The target is a DUF892 family protein from Flammeovirgaceae.

Target sequence: MKPINNLADLFIELLKNRYDSEQQQIEAFPELMEEASSTALKNAIQTSINRSKIHFKKIVTIFNSLKVDPVDDVCEGCLVMINDAWKLIRKAGNKEIKDAALITAIQHIHHYDIAGYGSLSAYAIILGYDEIAHELHEMLDEEKNLDEILKEVALNSVNKKANKEIVL

Starting nanobody (VHH) binder, numbered sequentially along the chain: EVQLVESGGGLVQPGGSLRLSCTASGMISRINIMGWYRQAPGNQRELAATIRSLGGTKYADSVKGRFTISRDKNTVYLQMNSLKPEDTAVYYCHLIIFIRGAGYVDYWGQGTQVTVSS

Structure prediction before any mutation:
Amino acid sequence: MKPINNLADLFIELLKNRYDSEQQQIEAFPELMEEASSTALKNAIQTSINRSKIHFKKIVTIFNSLKVDPVDDVCEGCLVMINDAWKLIRKAGNKEIKDAALITAIQHIHHYDIAGYGSLSAYAIILGYDEIAHELHEMLDEEKNLDEILKEVALNSVNKKANKEIVL
Amino acid sequence: EVQLVESGGGLVQPGGSLRLSCTASGMISRINIMGWYRQAPGNQRELAATIRSLGGTKYADSVKGRFTISRDKNTVYLQMNSLKPEDTAVYYCHLIIFIRGAGYVDYWGQGTQVTVSS
């Protein structure tokens, strides 16, 4: 295990974390989308998938420009959150509850992404990687927008439907 | 339901080569990470190599340049060249498979002995 001795090392380690996290989302979110019942939710998850594909390509380009191999350590945090999403939706007693659970689980993953890109963008500025910092900040803003999209889906329809099913 | 079949171990002289294989079968939608770990007597299990579904590879420093990991669908291979006595270990196939309804689940092979001695 290579030690992290400076900010540049930390930046590389966290960028490798983003590389693997985005790959996991690209692989797992299509399966989660198939469990969604609400069309608005399916569309939101599709947007997440599409942005993860773009983010993954940008991360690869960043690694190439730094001449660093994105050597894979598994992002265990993302892996466990995806597994927790499946555990939660398996417990859902109806499709409306499942949709609400999906939104919550996917929002947690996007907040993990927000924290990751926020830290990377700030480190890149300090390290003098101005073009890379700009790219990472755009990815951060896109993750924040994904969270807002999911919040709107939850507030406008999904959570209300989930509560009415329980009353019935 | 996932079953792993490992093969390719054995006894070789220093400088020799072996090719390990591990095939996963059962109800598998996709295999996301495939790899090989090894454990010498008295030591902890350590990573030798992994390959990801999108092609990224990782090698332990001790095998870099001598070992090559590759995959073909549900089979992972480890080509081991220029073998040294310190490569003597039990080699375990390790897969992380995405299973609909369960998420990422890891599976370990039963292990195959590789012995490098003169």

All structures and effects described here are computed predictions and may not reflect real binding.

## Variant 1: G56A

Predicted binding affinity following G56A turns out lower. Gly56, in the binder's CDR2, has no steady contact with the target, and with alanine there the binder cannot be placed with confidence. No lost contact of the glycine explains the drop. The starting design remains the parent sequence.

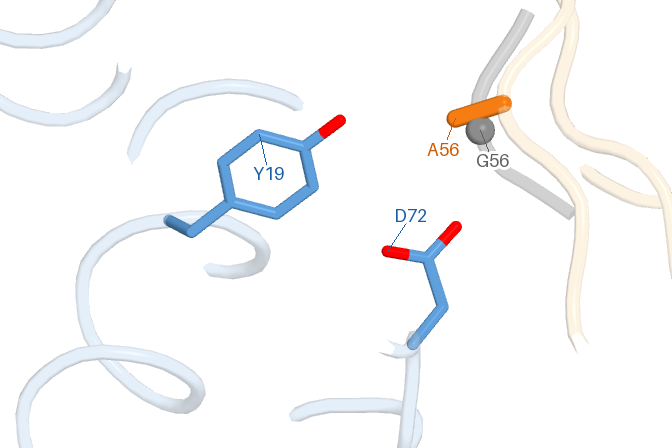
G56A overlaid on the parent's pose near target Tyr19 and Asp72, with the old side chain in gray, the new one in orange and target residues in blue. Each close-up shows one of several predicted models, with close polar atoms joined by dashes; the discussion ignores those that don't recur across predictions.

## Variant 2: N32H

After N32H, the binder is predicted to bind much more tightly. Asn32 in CDR1 hydrogen-bonds to target Glu27 and rests against it. His32 keeps those contacts, adds hydrogen bonds to target Asp20 and Gln23, and lies against Gln23 and Gln24. Binder Arg52 also gains contact with target Val71 and a hydrogen bond to the Asp73 backbone. The larger imidazole, able to donate and accept hydrogen bonds, probably spans this polar helix face better than the amide. N32H enters the parent sequence.

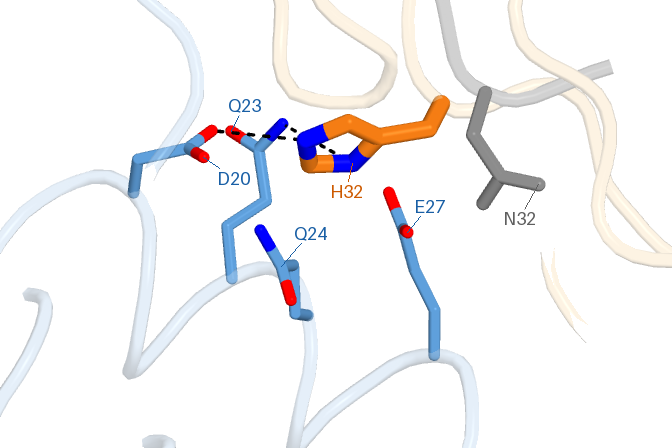
N32H with target Asp20, Gln23, Gln24 and Glu27.

## Variant 3: H32A, L54G, Y104R

The H32A/L54G/Y104R variant is expected to bind the target far worse, and no reliable complex emerges. Alanine removes the hydrogen-bonding ring of binder His32, and glycine removes the CDR2 leucine that meets target Gln23 and Phe56. In the parent, CDR3 Tyr104 lies against target Gln24, Leu79 and Ile82 and hydrogen-bonds to Glu27 and the Gln24 backbone. Arginine may suit that partly nonpolar site poorly, but the three effects cannot be separated. None is kept.

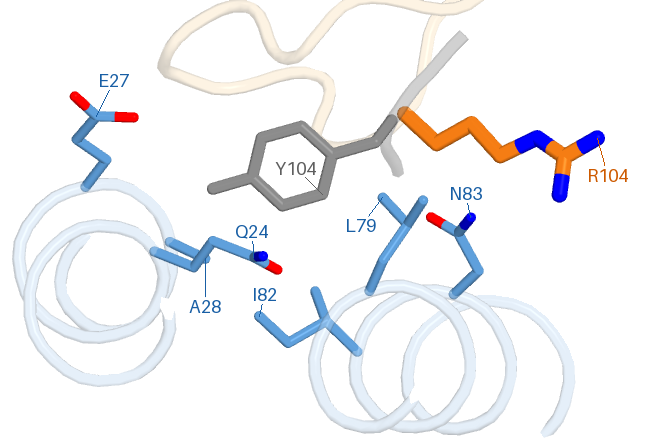
Y104R with target Gln24, Glu27, Ala28, Leu79, Ile82 and Asn83.

## Variant 4: F98L, Y104Q

The F98L/Y104Q form of the binder is modelled as gripping the target far less tightly, and its position becomes uncertain. Both substitutions take aromatic rings out of CDR3, where Phe98 covers target Ala28, Glu31 and Trp86. Glutamine at 104 can still hydrogen-bond, but probably cannot replace tyrosine's broad surface against target Leu79 and Ile82. Neither substitution is tested alone, and the parent sequence stands.

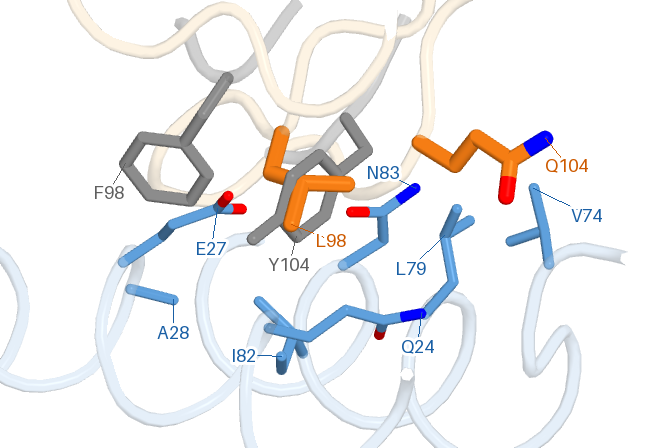
Y104Q and F98L overlaid on the parent's pose, with target Gln24, Glu27, Ala28, Leu79 and Ile82.

## Variant 5: G56A

Computed affinity following G56A, now in the His32 background, turns out essentially unchanged. Like the glycine, Ala56 only grazes target Tyr19 and Val71, while binder Leu54 loses its contact with target Gln23. The methyl group seems to add nothing useful here, and the contrast with variant 1 suggests that its effect depends on the surrounding sequence. It is not adopted.

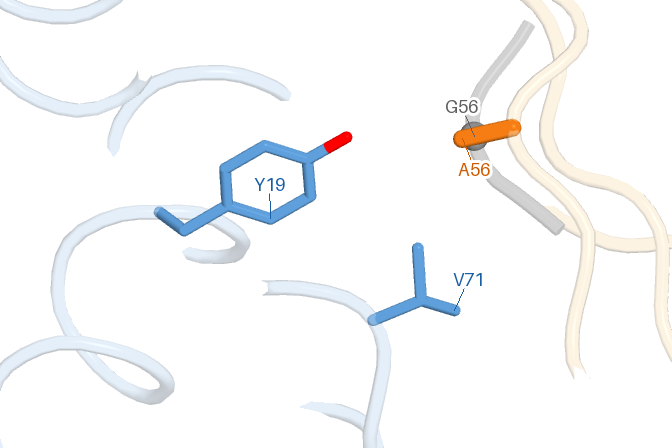
G56A with target Tyr19 and Val71.

## Variant 6: R52I, F98M, G103F

After R52I, F98M and G103F, the binder is expected to bind much more loosely, with no dependable placement on the target. Isoleucine cannot reproduce the salt bridge from CDR2 Arg52 to target Asp20. In CDR3, methionine replaces the ring at 98, and phenylalanine adds bulk where Gly103 skims target Asn83 and Trp86. Crowding or an altered loop shape could contribute, though the cause is unresolved. The parent sequence is unchanged.

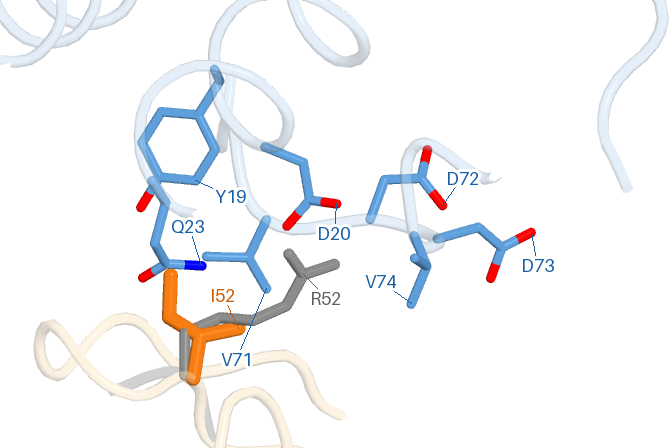
R52I with target Asp20, Val71, Asp72 and Asp73.

## Variant 7: R52E, G103D

The R52E/G103D variant is predicted to bind the target far worse and yields no trustworthy bound structure. Glu52 reverses the binder's charge opposite target Asp20, and Asp103 puts a carboxylate on a CDR3 position close to target Asn83 and Trp86. Repulsion from this acidic surface is a plausible cause, as is the loss of glycine's flexibility. Both substitutions are dropped.

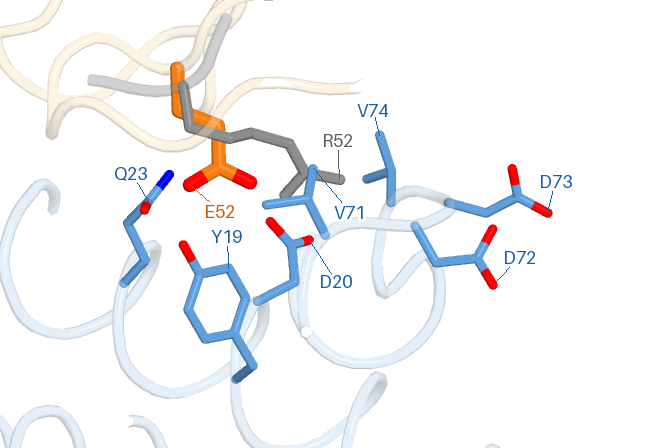
R52E overlaid on the parent's pose, with target Asp20, Val71, Asp72 and Asp73.

## Variant 8: K58H, R100Y

The K58H/R100Y form has a much weaker predicted grip on the target. In CDR2, His58 stays against target Val71 and Asp72 and hydrogen-bonds to Asp69, but the lysine's salt bridges to Asp72 and Asp73 disappear. In CDR3, Tyr100 contacts target Glu31 and Trp86 and hydrogen-bonds to Glu35, whereas arginine forms salt bridges with both glutamates. Binder Arg52 gains contacts with target Tyr19 and Gln23 and loses its bond to the Asp72 backbone. The new contacts apparently do not make up for the lost positive charges, so the parent sequence stays.

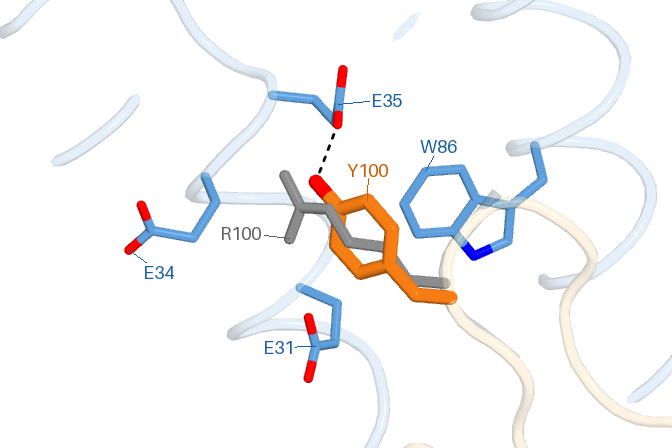
R100Y with target Glu31, Glu34, Glu35 and Trp86.

## Variant 9: I31K, F98M, Y104S

Modelled affinity following I31K, F98M and Y104S turns out far lower, and the complex is too uncertain to show new contacts. Ile31 in CDR1 only brushes target Glu27, while binder Phe98 and Tyr104 are well engaged. Serine is probably too short to reach across target Gln24, Leu79 and Ile82 as tyrosine does, although the other substitutions may share the blame. None is carried forward.

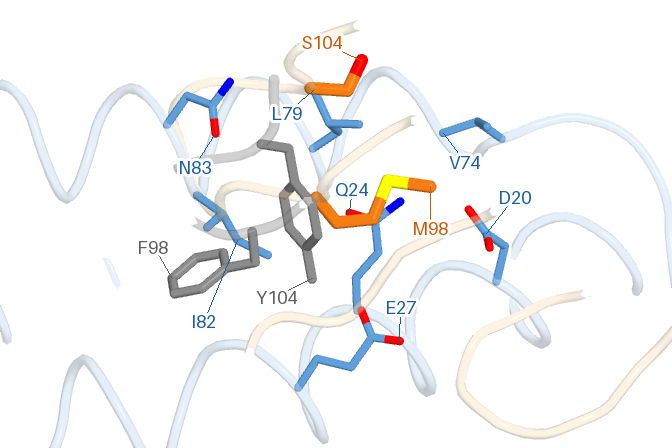
Y104S and F98M overlaid on the parent's pose, with target Gln24, Glu27, Leu79 and Ile82.

## Variant 10: S29N

After S29N, the binder is expected to bind about as before. Serine and asparagine at this CDR1 position both make only glancing contact with target Glu31. Exchanging small polar side chains at the rim seems to matter little, and the parent sequence keeps Ser29.

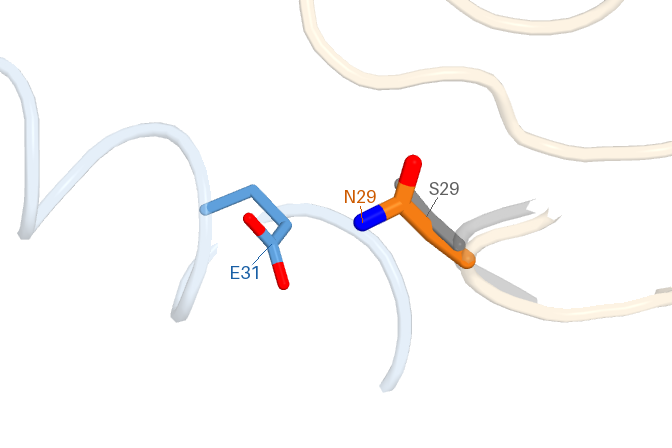
S29N with target Glu31.

## Variant 11: I96L, A102I

The I96L/A102I variant is predicted to bind the target better. In CDR3, Ile96 hardly reaches target Val74 and Leu79, whereas Leu96 settles against both. Ile102, like the alanine, remains at the fringe of target Asn83 and Trp86. Binder Arg52 loses its bond to the target Asp73 backbone, and binder Lys58 its close fit against target Asp72. Leucine's different branching may suit the hydrophobic patch, but its effect is not isolated. Both substitutions join the parent sequence.

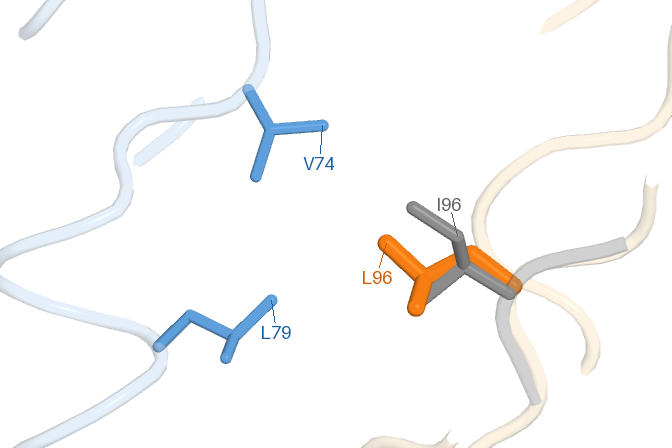
I96L with target Val74 and Leu79.

## Variant 12: F98I, G101V

The F98I/G101V form is computed to grip the target less tightly. Ile98 touches target Glu27 in place of the phenylalanine's Ala28, Glu31 and Trp86. Further along CDR3, Val101 turns a marginal contact with target Arg90 into a close one, with a hydrogen bond from its own backbone. Among other shifts, binder Leu54 and Arg100 lose hydrogen bonds to target Gln23 and Glu31, respectively. Beta-branched side chains may fit this loop poorly, but the mixed contacts give no clear answer. Neither is kept.

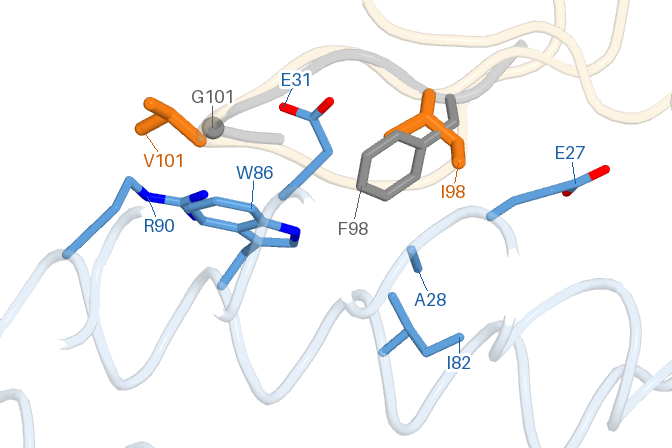
F98I and G101V with target Glu27, Ala28, Glu31, Trp86 and Arg90.

## Variant 13: L54Y

Predicted affinity following L54Y turns out about the same. Tyr54 in CDR2 still meets target Phe56 but gives up the leucine's contacts with Gln23, while binder Arg52 regains its hydrogen bond to the target Asp73 backbone. The larger ring seems to offer no net advantage, and Leu54 stays in the parent sequence.

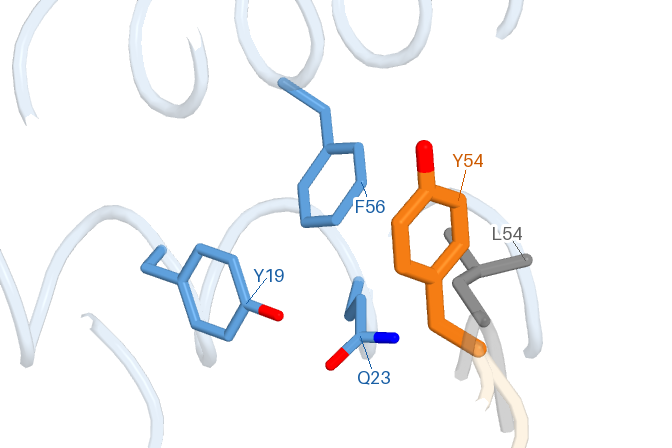
L54Y with target Tyr19, Gln23 and Phe56.

## Variant 14: I33S, R52G, G56A

After I33S, R52G and G56A, the binder is predicted to bind more tightly. Ile33 in CDR1 only skims target Val74, but Ser33 hydrogen-bonds to target Asp72. So do binder Thr50 and the Gly52 backbone, and binder Thr57 pairs with Asp72 backbone to backbone. Ala56 now rests against target Pro70 and Val71.

The losses include the salt bridges from binder Arg52 to target Asp20 and from binder Lys58 to target Asp72. Smaller residues at 33 and 52 plausibly let the target loop nestle into the binder, where hydrogen bonds compensate. That could also explain why Ala56 now finds a surface to lean on. All three enter the parent sequence, with no separate credit possible.

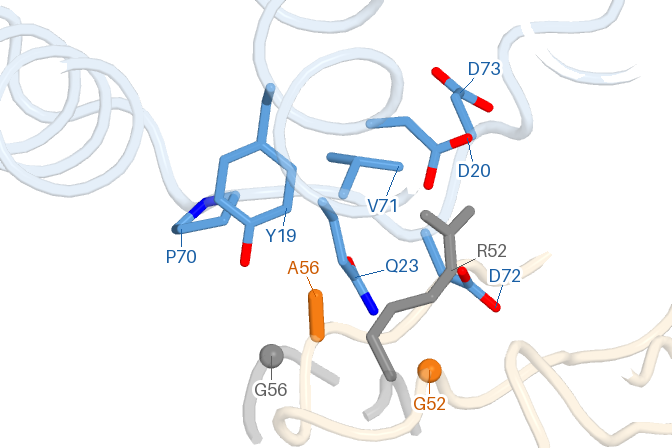
R52G and G56A with target Asp20, Pro70, Val71 and Asp72.

## Variant 15: L54Q, F98L

The L54Q/F98L variant is expected to bind the target better. Gln54 preserves CDR2 contact with target Gln23 and Phe56. In CDR3, Leu98 keeps target Ala28 and trades Glu31 and Trp86 for Glu27. Binder Ser29 gains a hydrogen bond to target Glu31, and Ala56 reaches target Tyr19. Binder Arg100 comes against target Glu34 while losing its Glu31 salt bridge, and binder His32 eases off target Gln23.

The gain may come from these scattered adjustments, and both substitutions join the parent sequence. A ring at 98 is evidently dispensable here, which points tentatively to Y104Q as the trouble in variant 4.

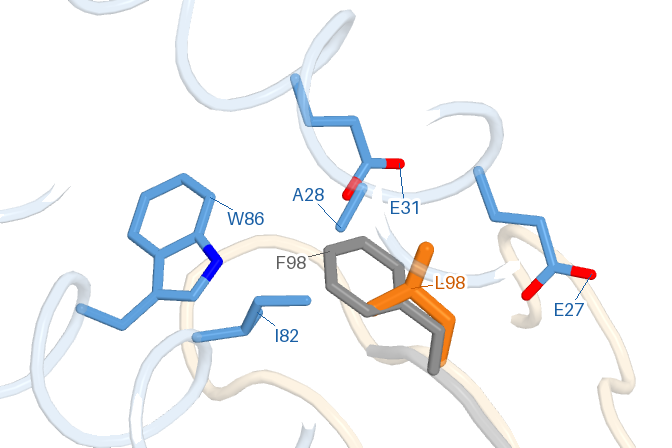
F98L with target Glu27, Ala28, Glu31, Ile82 and Trp86.

## Variant 16: T57K, K58P

The T57K/K58P form is modelled as holding the target far less tightly. Lys57 has no stable target contact, so the threonine's backbone pairing with target Asp72 is gone. Pro58 still touches target Val71 and Asp72 but cannot form the salt bridge to Asp73. Binder Ser33 and Gly52 also lose their bonds to target Asp72, and Ser29 its bond to target Glu31. Proline may distort this stretch of CDR2 as well as removing a well-placed charge. The parent sequence stands.

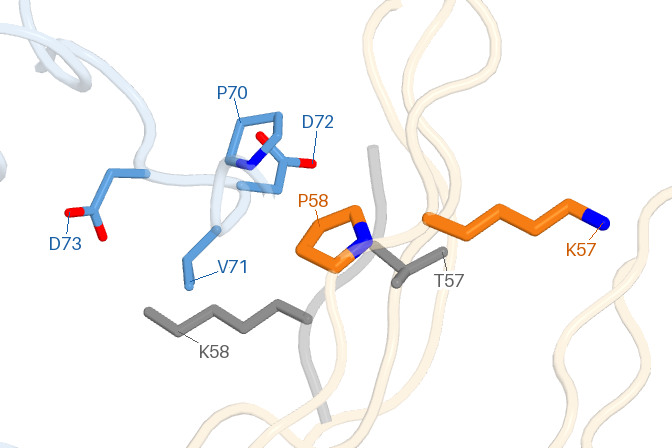
K58P and T57K with target Pro70, Val71, Asp72 and Asp73.

## Variant 17: R30S, R100Y, G103M

Computed affinity following R30S, R100Y and G103M turns out far lower, with no convincing bound arrangement. In the parent, CDR1 Arg30 lies against target Glu27, and CDR3 Arg100 forms salt bridges with target Glu34 and Glu35. Removing both arginines probably weakens attraction to this acidic helix, while methionine at 103 may crowd target Asn83 and Trp86. Their shares are unknown, and none is adopted.

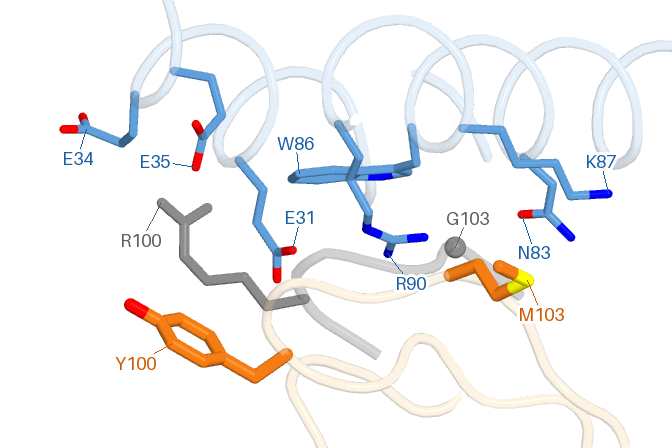
R100Y and G103M with target Glu31, Glu34, Glu35, Asn83 and Trp86.

## Variant 18: G52P, I99L

After G52P and I99L, the binder is expected to bind much more loosely. Pro52 touches target Val71, but the glycine's backbone hydrogen bond to target Asp72 is lost, along with those from binder Ser33 and Thr50. Binder Ala56 also leaves target Tyr19. Position 99 in CDR3 scarcely meets target Glu31 with either side chain. Proline, which lacks a backbone NH and restricts the loop, is therefore the likelier cause. Neither substitution is kept.

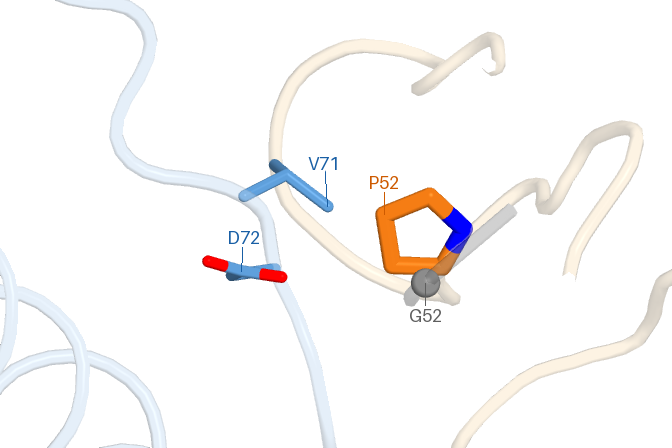
G52P with target Val71 and Asp72.

## Final design

Variant 15 is the best design overall and is predicted to bind far better than the start. It carries N32H, I33S, R52G, L54Q, G56A, I96L, F98L and A102I.

Final sequence: EVQLVESGGGLVQPGGSLRLSCTASGMISRIHSMGWYRQAPGNQRELAATIGSQGATKYADSVKGRFTISRDKNTVYLQMNSLKPEDTAVYYCHLLILIRGIGYVDYWGQGTQVTVSS

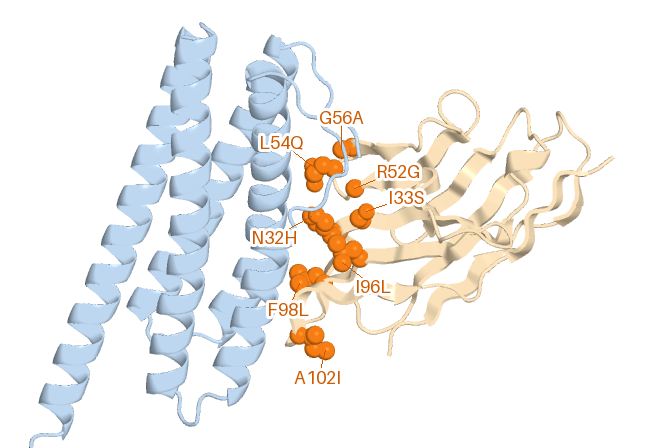
The whole final complex, with the target in pale blue, the binder in pale orange and side chains that differ from the start as orange spheres.

## What this target wants from a binder

The predictions favor hydrogen-bond donors and well-placed positive charges against this largely acidic site. Histidine at binder position 32, facing target Asp20 and Glu27, is the only gain traced to a single substitution. Lysine at 58 suits target Asp73, and arginine at 100 suits target Glu34 and Glu35. Around target Asp72, they favor small residues and an accessible backbone: binder Ser33, Thr50, Ile51, Gly52 and Thr57 supply side-chain or backbone hydrogen bonds, with Ala56 against the neighboring target Pro70 and Val71.

For the nonpolar patches, the predictions favor leucine at binder position 96 against target Val74 and Leu79, and tyrosine at 104, which combines hydrogen bonding with cover for target Leu79 and Ile82. Binder position 98 accommodates leucine or phenylalanine, and 54 accepts leucine, tyrosine or glutamine beside target Phe56.

They disfavor binders that replace Tyr104 or Arg100, put proline at 52 or 58, bring acidic residues to the interface, or add a side chain at Gly103. These warnings all come from combined substitutions, so each is less certain for an individual position.